Designing a minibinder against a mannose PTS component

The target, the PTS system mannose-specific EIIAB component from Eubacteriales (possibly one domain of it): MVGLLITGHGHFATGLGSSLKLITGNTENIAYVDFEADHSTDTLTENLNKAFDGLKGCDGVLVLSDLAGGSPFKCAVECKFAREDQAIEVIAGSNLPMLIEGSMMMGAFDSPLDMAESLIPTGKDYIIRFELAAHEDDTEEDGI

The starting binder, 89 residues long: SKKEKENRLKKARRKLAAILKKNAKKHRGYVLMKEAHKDFKKKAKNDDDPDLLNELGDEIVKKFPLDGKYGYFEVLKFLSDLVQKKMAQ

The site is mostly helical. Target residues Pro97, Ile100, Met104, Met105, Ala108, Phe109 and Tyr126 offer hydrophobic surface, while Glu101, Asp110 and Asp125 supply negative charge. The binder meets them mainly through helices 1 and 4. All structures and changes in binding here come from computation, not measurement. Each mutant is made from, and compared with, the best design so far, called the template.

H27N leaves predicted affinity about the same. Neither histidine nor asparagine at this helix 1 position makes a lasting contact with the target, so there is little to gain or lose. The starting design remains the template.

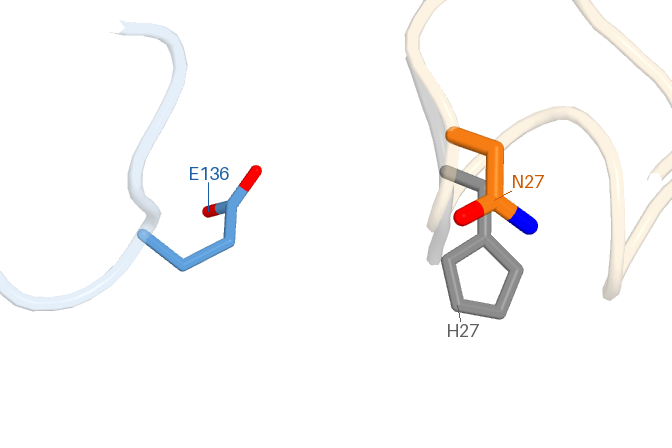
H27N beside target Glu136, with the old side chain gray, the new one orange and the target's residues blue. The close-ups each come from a single predicted structure, whose polar contacts are dashed; the text goes by what most predictions agree on, which may be fewer bonds.

With R14M+L76G+S80R, predicted affinity falls. In the template, binder Arg14 and Ser80 hydrogen-bond to the target backbone at Ala108 and Met104, respectively, and binder Leu76 lies against target Glu101, Met104 and Met105. Glycine would strip away that packing and could loosen helix 4, but the mutant cannot be placed reliably on the target, and no one substitution can be blamed.

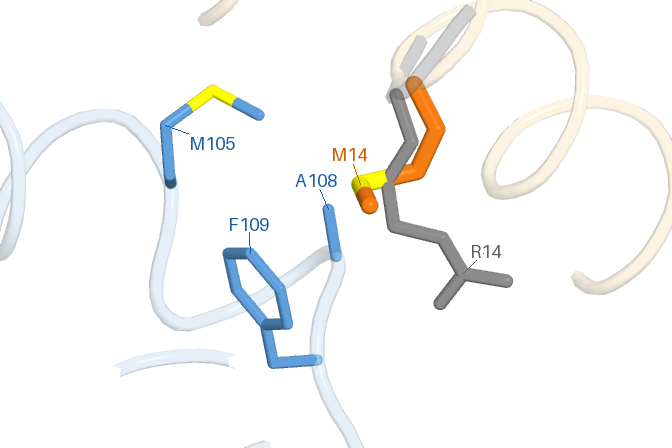
R14M with target Met105, Ala108 and Phe109.

With R13Q+F73Y+E74K, predicted affinity rises. Binder Gln13, in helix 1, keeps the arginine's hydrogen bond to the backbone of target Met104 and its packing against Met105 and Ala108. In helix 4, Tyr73 stays on the hydrophobic patch, exchanging target Tyr126 for Met104. Its neighbor, which only grazes target Ile144 as a glutamate, forms salt bridges to target Glu141 and Asp142 as Lys74. Reversing the charge near this acidic tail plausibly helps, although the three effects cannot be separated here. This mutant becomes the template.

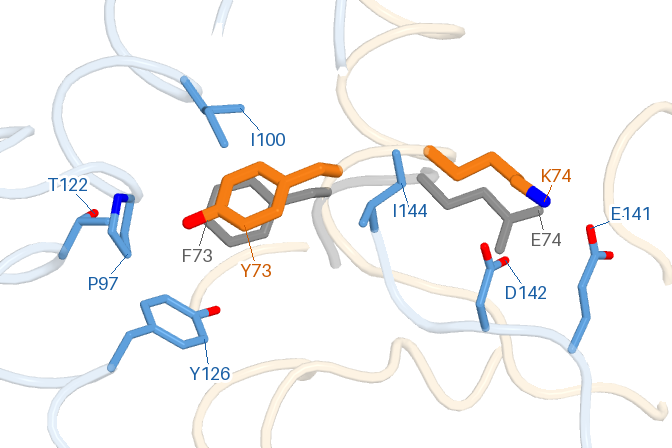
F73Y and E74K with target Pro97, Ile100, Tyr126, Glu141, Asp142 and Ile144.

R14V+A17I+Y30V makes predicted affinity fall sharply, and no trustworthy model of the complex emerges. Valine cannot reproduce the side-chain hydrogen bonding of binder Arg14, isoleucine may crowd the spot where binder Ala17 meets target Met105, and shortening Tyr30 in the binder's first strand may cost its contact with target Gly143. Any of these could contribute.

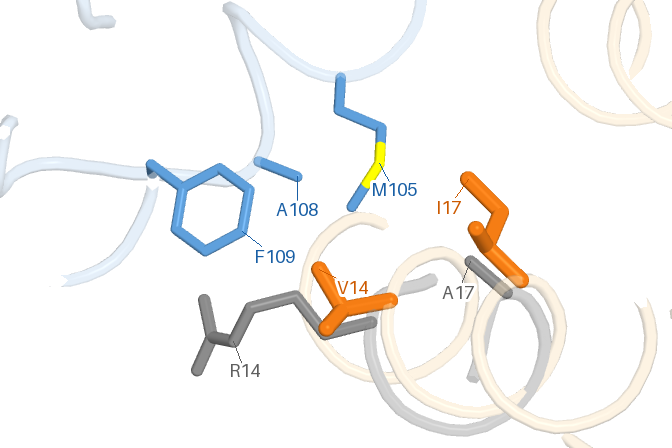
R14V and A17I with target Met105, Ala108 and Phe109.

Q13G brings a large fall in predicted affinity. Glycine loses the hydrogen bond to target Met104 and the packing against Ala108, and only brushes Met105. The binder also shifts: its Tyr30 leaves target Gly143, and its Tyr73 leaves Pro97 and Glu101. A side chain that both packs and hydrogen-bonds, as arginine and glutamine do, seems to help seat the binder.

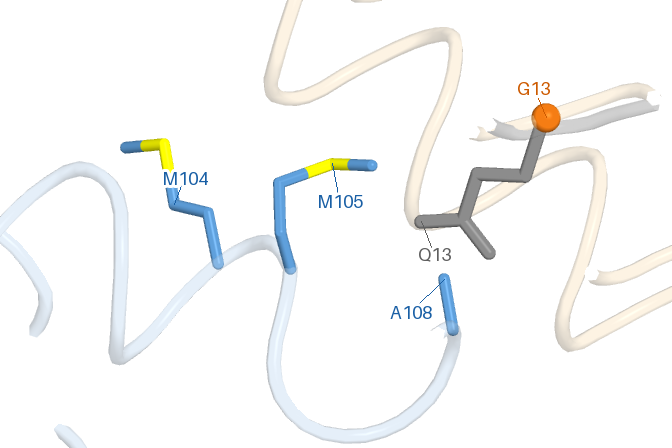
Q13G with target Met104, Met105 and Ala108.

For S80Y, predicted affinity falls steeply. Binder Ser80, in helix 4, both touches target Met104 and hydrogen-bonds to its backbone, whereas tyrosine keeps only the packing. Each has a hydroxyl, but the ring probably holds it too far out to make the same bond.

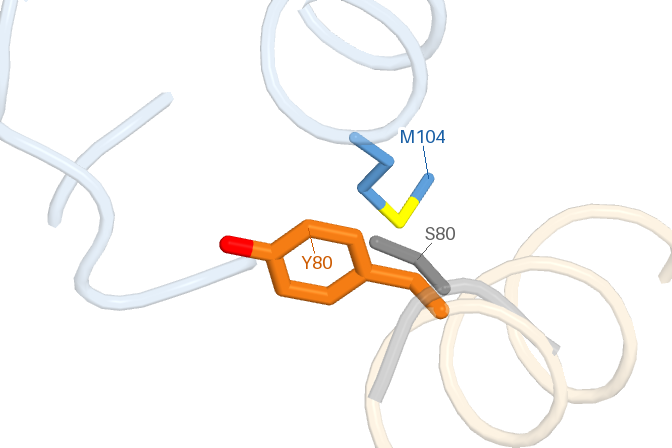
S80Y with target Met104.

K10I lowers predicted affinity. Isoleucine at this helix 1 position still rests on target Ala108 but cannot replace the lysine's salt bridge to Asp110. Elsewhere, binder Arg14 loses its hydrogen bond, and binder Tyr30 and Tyr73 lose packing, which suggests that the charge pair steadies more than its immediate surroundings.

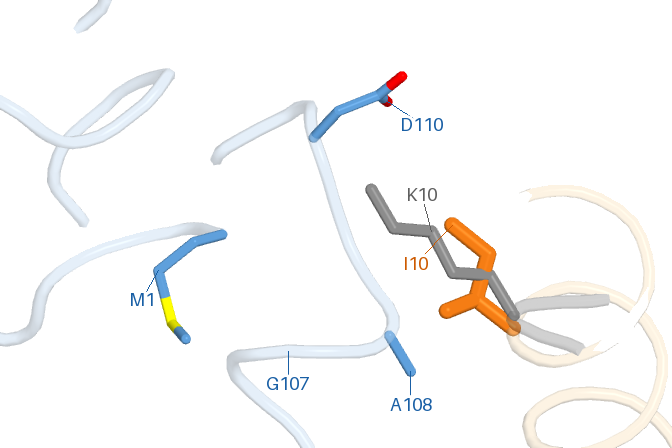
K10I with target Met1, Gly107, Ala108 and Asp110.

K25N+R28Y+S80A gives a fall in predicted affinity. Binder Asn25, in helix 1, touches target Tyr126 but gives up the lysine's salt bridge to Asp125. Binder Ala80 has no hydroxyl to bond with target Met104 and hardly reaches it. In a binder loop, Tyr28 trades the arginine's contact with target Ala134 for packing against Ile128 and a hydrogen bond to the Glu131 backbone. These gains apparently do not cover the losses.

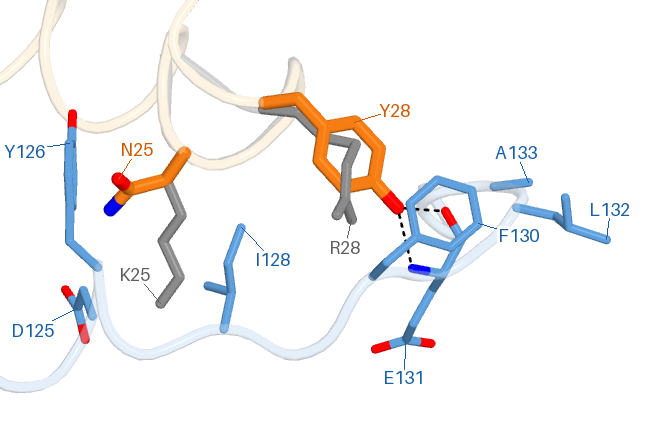
R28Y and K25N with target Asp125, Tyr126, Ile128 and Glu131, the old binder overlaid on the new pose.

Y73F raises predicted affinity. The restored phenylalanine keeps contact with target Pro97, Ile100, Glu101 and Met104, and reaches Tyr126 in place of Ile144, while binder Arg28 leaves target Ala134. Only a hydroxyl is removed, so this largely hydrophobic patch seems to prefer a plain ring. The earlier gain therefore probably comes from R13Q, E74K or both. This mutant, retaining those two, becomes the template.

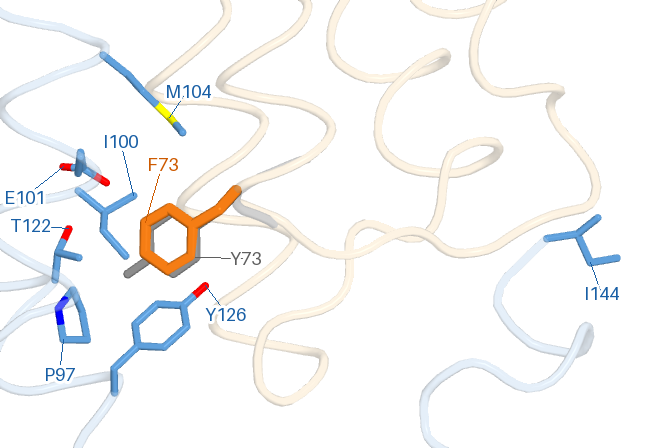
Y73F with target Pro97, Ile100, Glu101, Met104, Tyr126 and Ile144.

With L76F, predicted affinity falls a long way. Phenylalanine touches the same target residues as leucine, namely Glu101, Met104 and Met105, but its helix 4 neighbors Tyr72 and Phe73 both stop packing against Glu101. The larger ring may wedge them away, so a substitution can keep its own contacts and still disturb others.

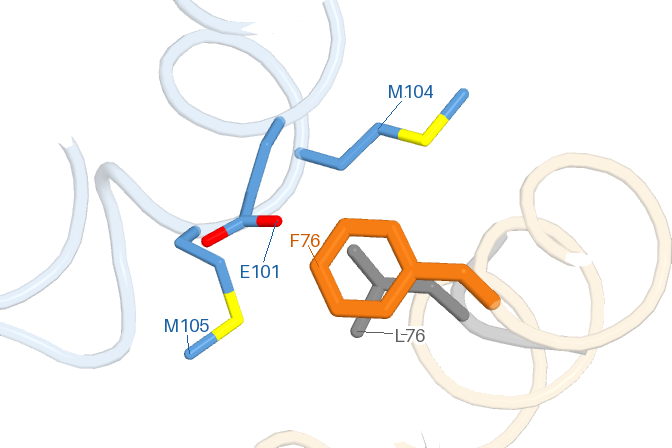
L76F with target Glu101, Met104 and Met105.

K21T+K38F+K77M sends predicted affinity sharply down and leaves the binder's placement uncertain. In the template, Lys21 of helix 1 forms a salt bridge with target Glu101 and hydrogen bonds with Ser118 and Thr122, a network that short, neutral threonine is unlikely to sustain. That makes K21T the leading suspect, but binder Lys77 also leans on target Met104, and replacing Lys38, off the interface in helix 2, could affect the fold.

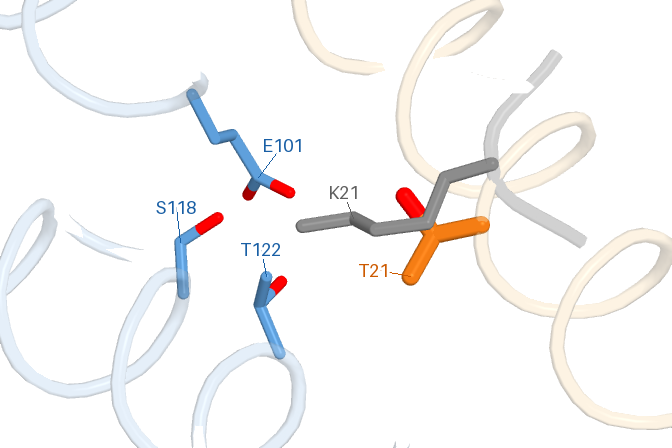
K21T with target Glu101, Ser118 and Thr122.

Y72R produces a large fall in predicted affinity. Binder Tyr72 hydrogen-bonds to target Glu101 and packs against both it and Tyr126. Arginine gains a salt bridge to Glu101 and a hydrogen bond to Tyr126, while losing the Glu101 packing. These contacts alone do not explain so large a fall; perhaps the rigid ring fits better than a flexible charged chain.

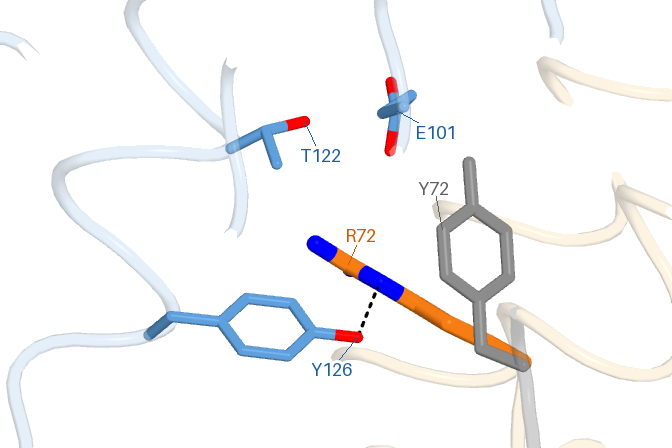
Y72R with target Glu101, Thr122 and Tyr126.

For K26T+E35D+F73W, predicted affinity falls. Binder Trp73 keeps most of the phenylalanine's partners but loses target Met104, perhaps because its double ring sits differently. Binder position 26 gives up only a glancing contact with target Asp138, and position 35 has no stable contact either way. Tryptophan is thus the likeliest cause, though it is not tested alone.

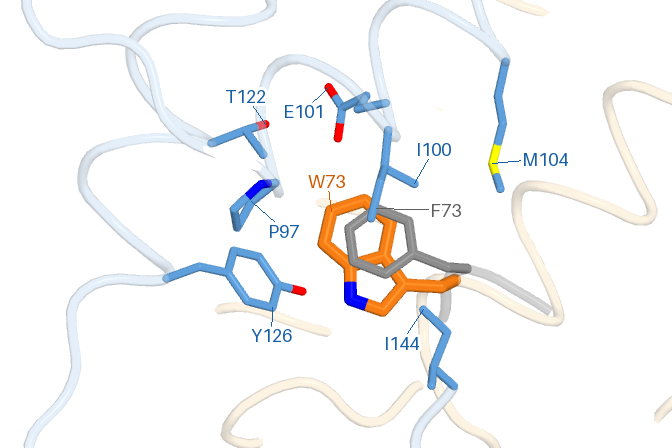
F73W with target Pro97, Ile100, Glu101, Met104 and Tyr126.

K25H+L32Y+F73Y lowers predicted affinity. Binder His25 still lies against target Asp125, but without a salt bridge, and binder position 32 loses a faint contact with target Thr139. Binder Tyr73 retains only target Ile100 and Met104. The result fits a preference for lysine at 25 and phenylalanine at 73, without showing which matters more.

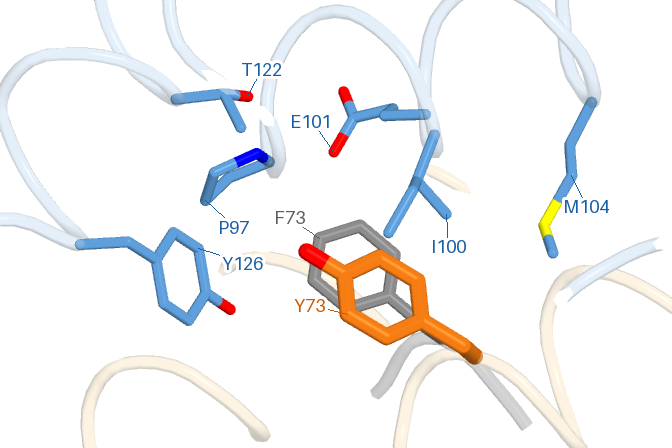
F73Y with target Pro97, Ile100, Glu101, Met104 and Tyr126.

With H27D, predicted affinity is essentially unchanged. Binder His27 only skims target Asp138, and aspartate makes no lasting contact. As with asparagine earlier, this position appears to contribute little, and the template keeps its histidine.

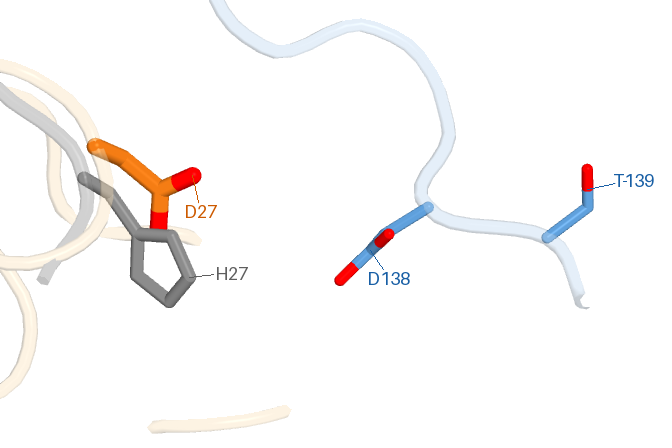
H27D with target Asp138 and Thr139.

K21H+K34M+Y72L causes a steep fall in predicted affinity. Binder His21 hydrogen-bonds to target Glu101 and touches Thr122, but lacks the lysine's salt bridge and its bonds to Ser118 and Thr122. Binder Leu72 holds only target Tyr126, and binder Leu76 comes away from both target methionines. Position 34 stays off the interface. Altering two partners of target Glu101 at once is a plausible cause.

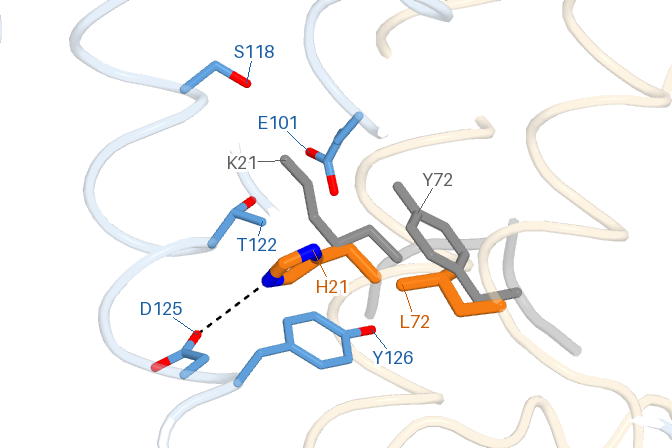
K21H and Y72L with target Glu101, Ser118, Thr122 and Tyr126.

With R14M alone, predicted affinity falls. Methionine preserves the packing against target Ala108 and Phe109 but cannot donate the arginine's hydrogen bond to the Ala108 backbone. That polar tip probably matters, and a regained contact between binder Arg28 and target Ala134 does not compensate.

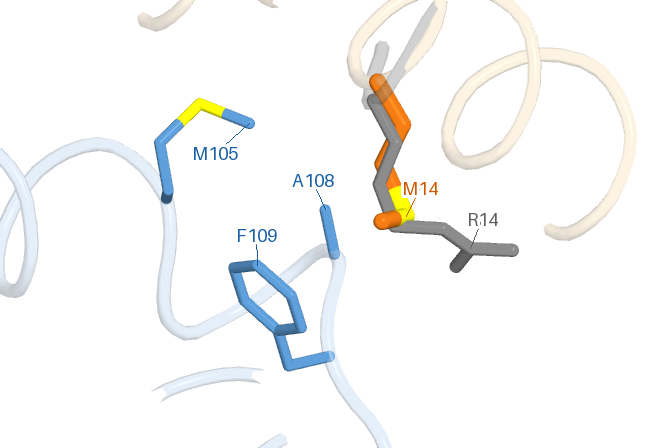
R14M with target Met105, Ala108 and Phe109.

H27N+D47Y+F73Y makes predicted affinity fall sharply, with no dependable bound structure to inspect. H27N is neutral on the starting design, and tyrosine at binder position 73 is already disfavored relative to phenylalanine. Binder Asp47 sits in a loop with no stable target contact, so the contacts leave the size of the fall unexplained.

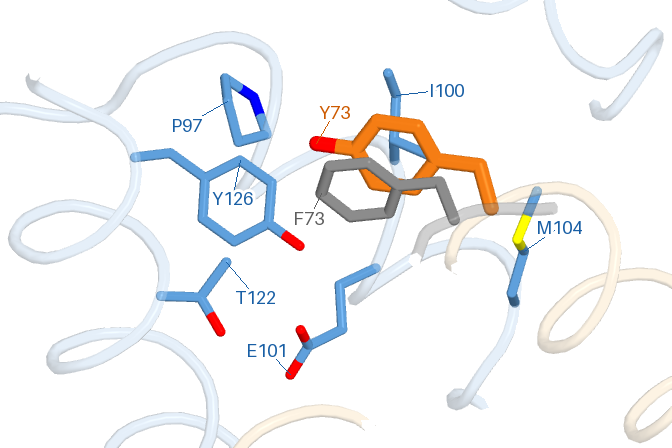
F73Y with target Pro97, Ile100, Glu101, Met104 and Tyr126.

The best design overall is the starting binder with R13Q+E74K: SKKEKENRLKKAQRKLAAILKKNAKKHRGYVLMKEAHKDFKKKAKNDDDPDLLNELGDEIVKKFPLDGKYGYFKVLKFLSDLVQKKMAQ

Its predicted affinity is far above that of the start, and its interface is modelled with confidence. The salt bridges first seen for binder Lys74 are not among its steady contacts, so how the two substitutions share the gain remains open.

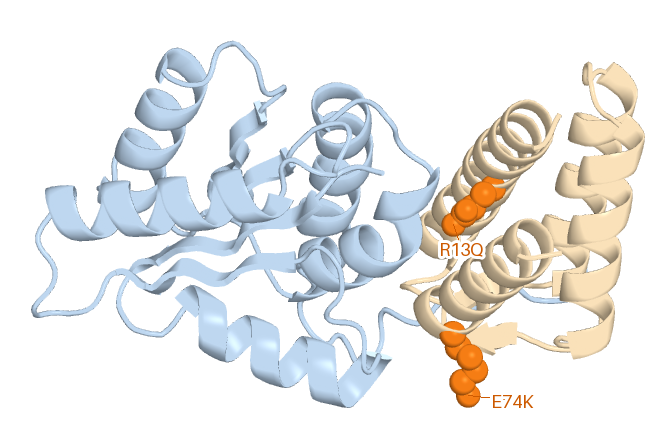
The whole final complex, with the target pale blue, the binder pale orange and the side chains that differ from the start as orange spheres.

Against this target, the predictions favor a binder with polar anchors along helix 1. Lysines at binder positions 10, 21 and 25 pair with target Asp110, Glu101 and Asp125, respectively, although only Lys10 is tested alone. Binder Gln13 and Arg14 combine packing with hydrogen bonds to the target backbone, and a small Ala17 sits against target Met105.

On helix 4, the predictions favor a close fit: tyrosine at 72 to pack and hydrogen-bond against target Glu101, phenylalanine at 73 on the hydrophobic patch, leucine at 76 over the two methionines, and a small serine at 80 to bond with the backbone of target Met104. Lysine at 74 may suit the target's acidic tail, while binder position 27 tolerates both replacements tried. The changes to avoid, by these predictions, are extra bulk at 76 or 80, a hydroxyl on the ring at 73, arginine at 72, glycine at 13, and hydrophobic replacements that keep an anchor's packing but discard its charge or hydrogen bond.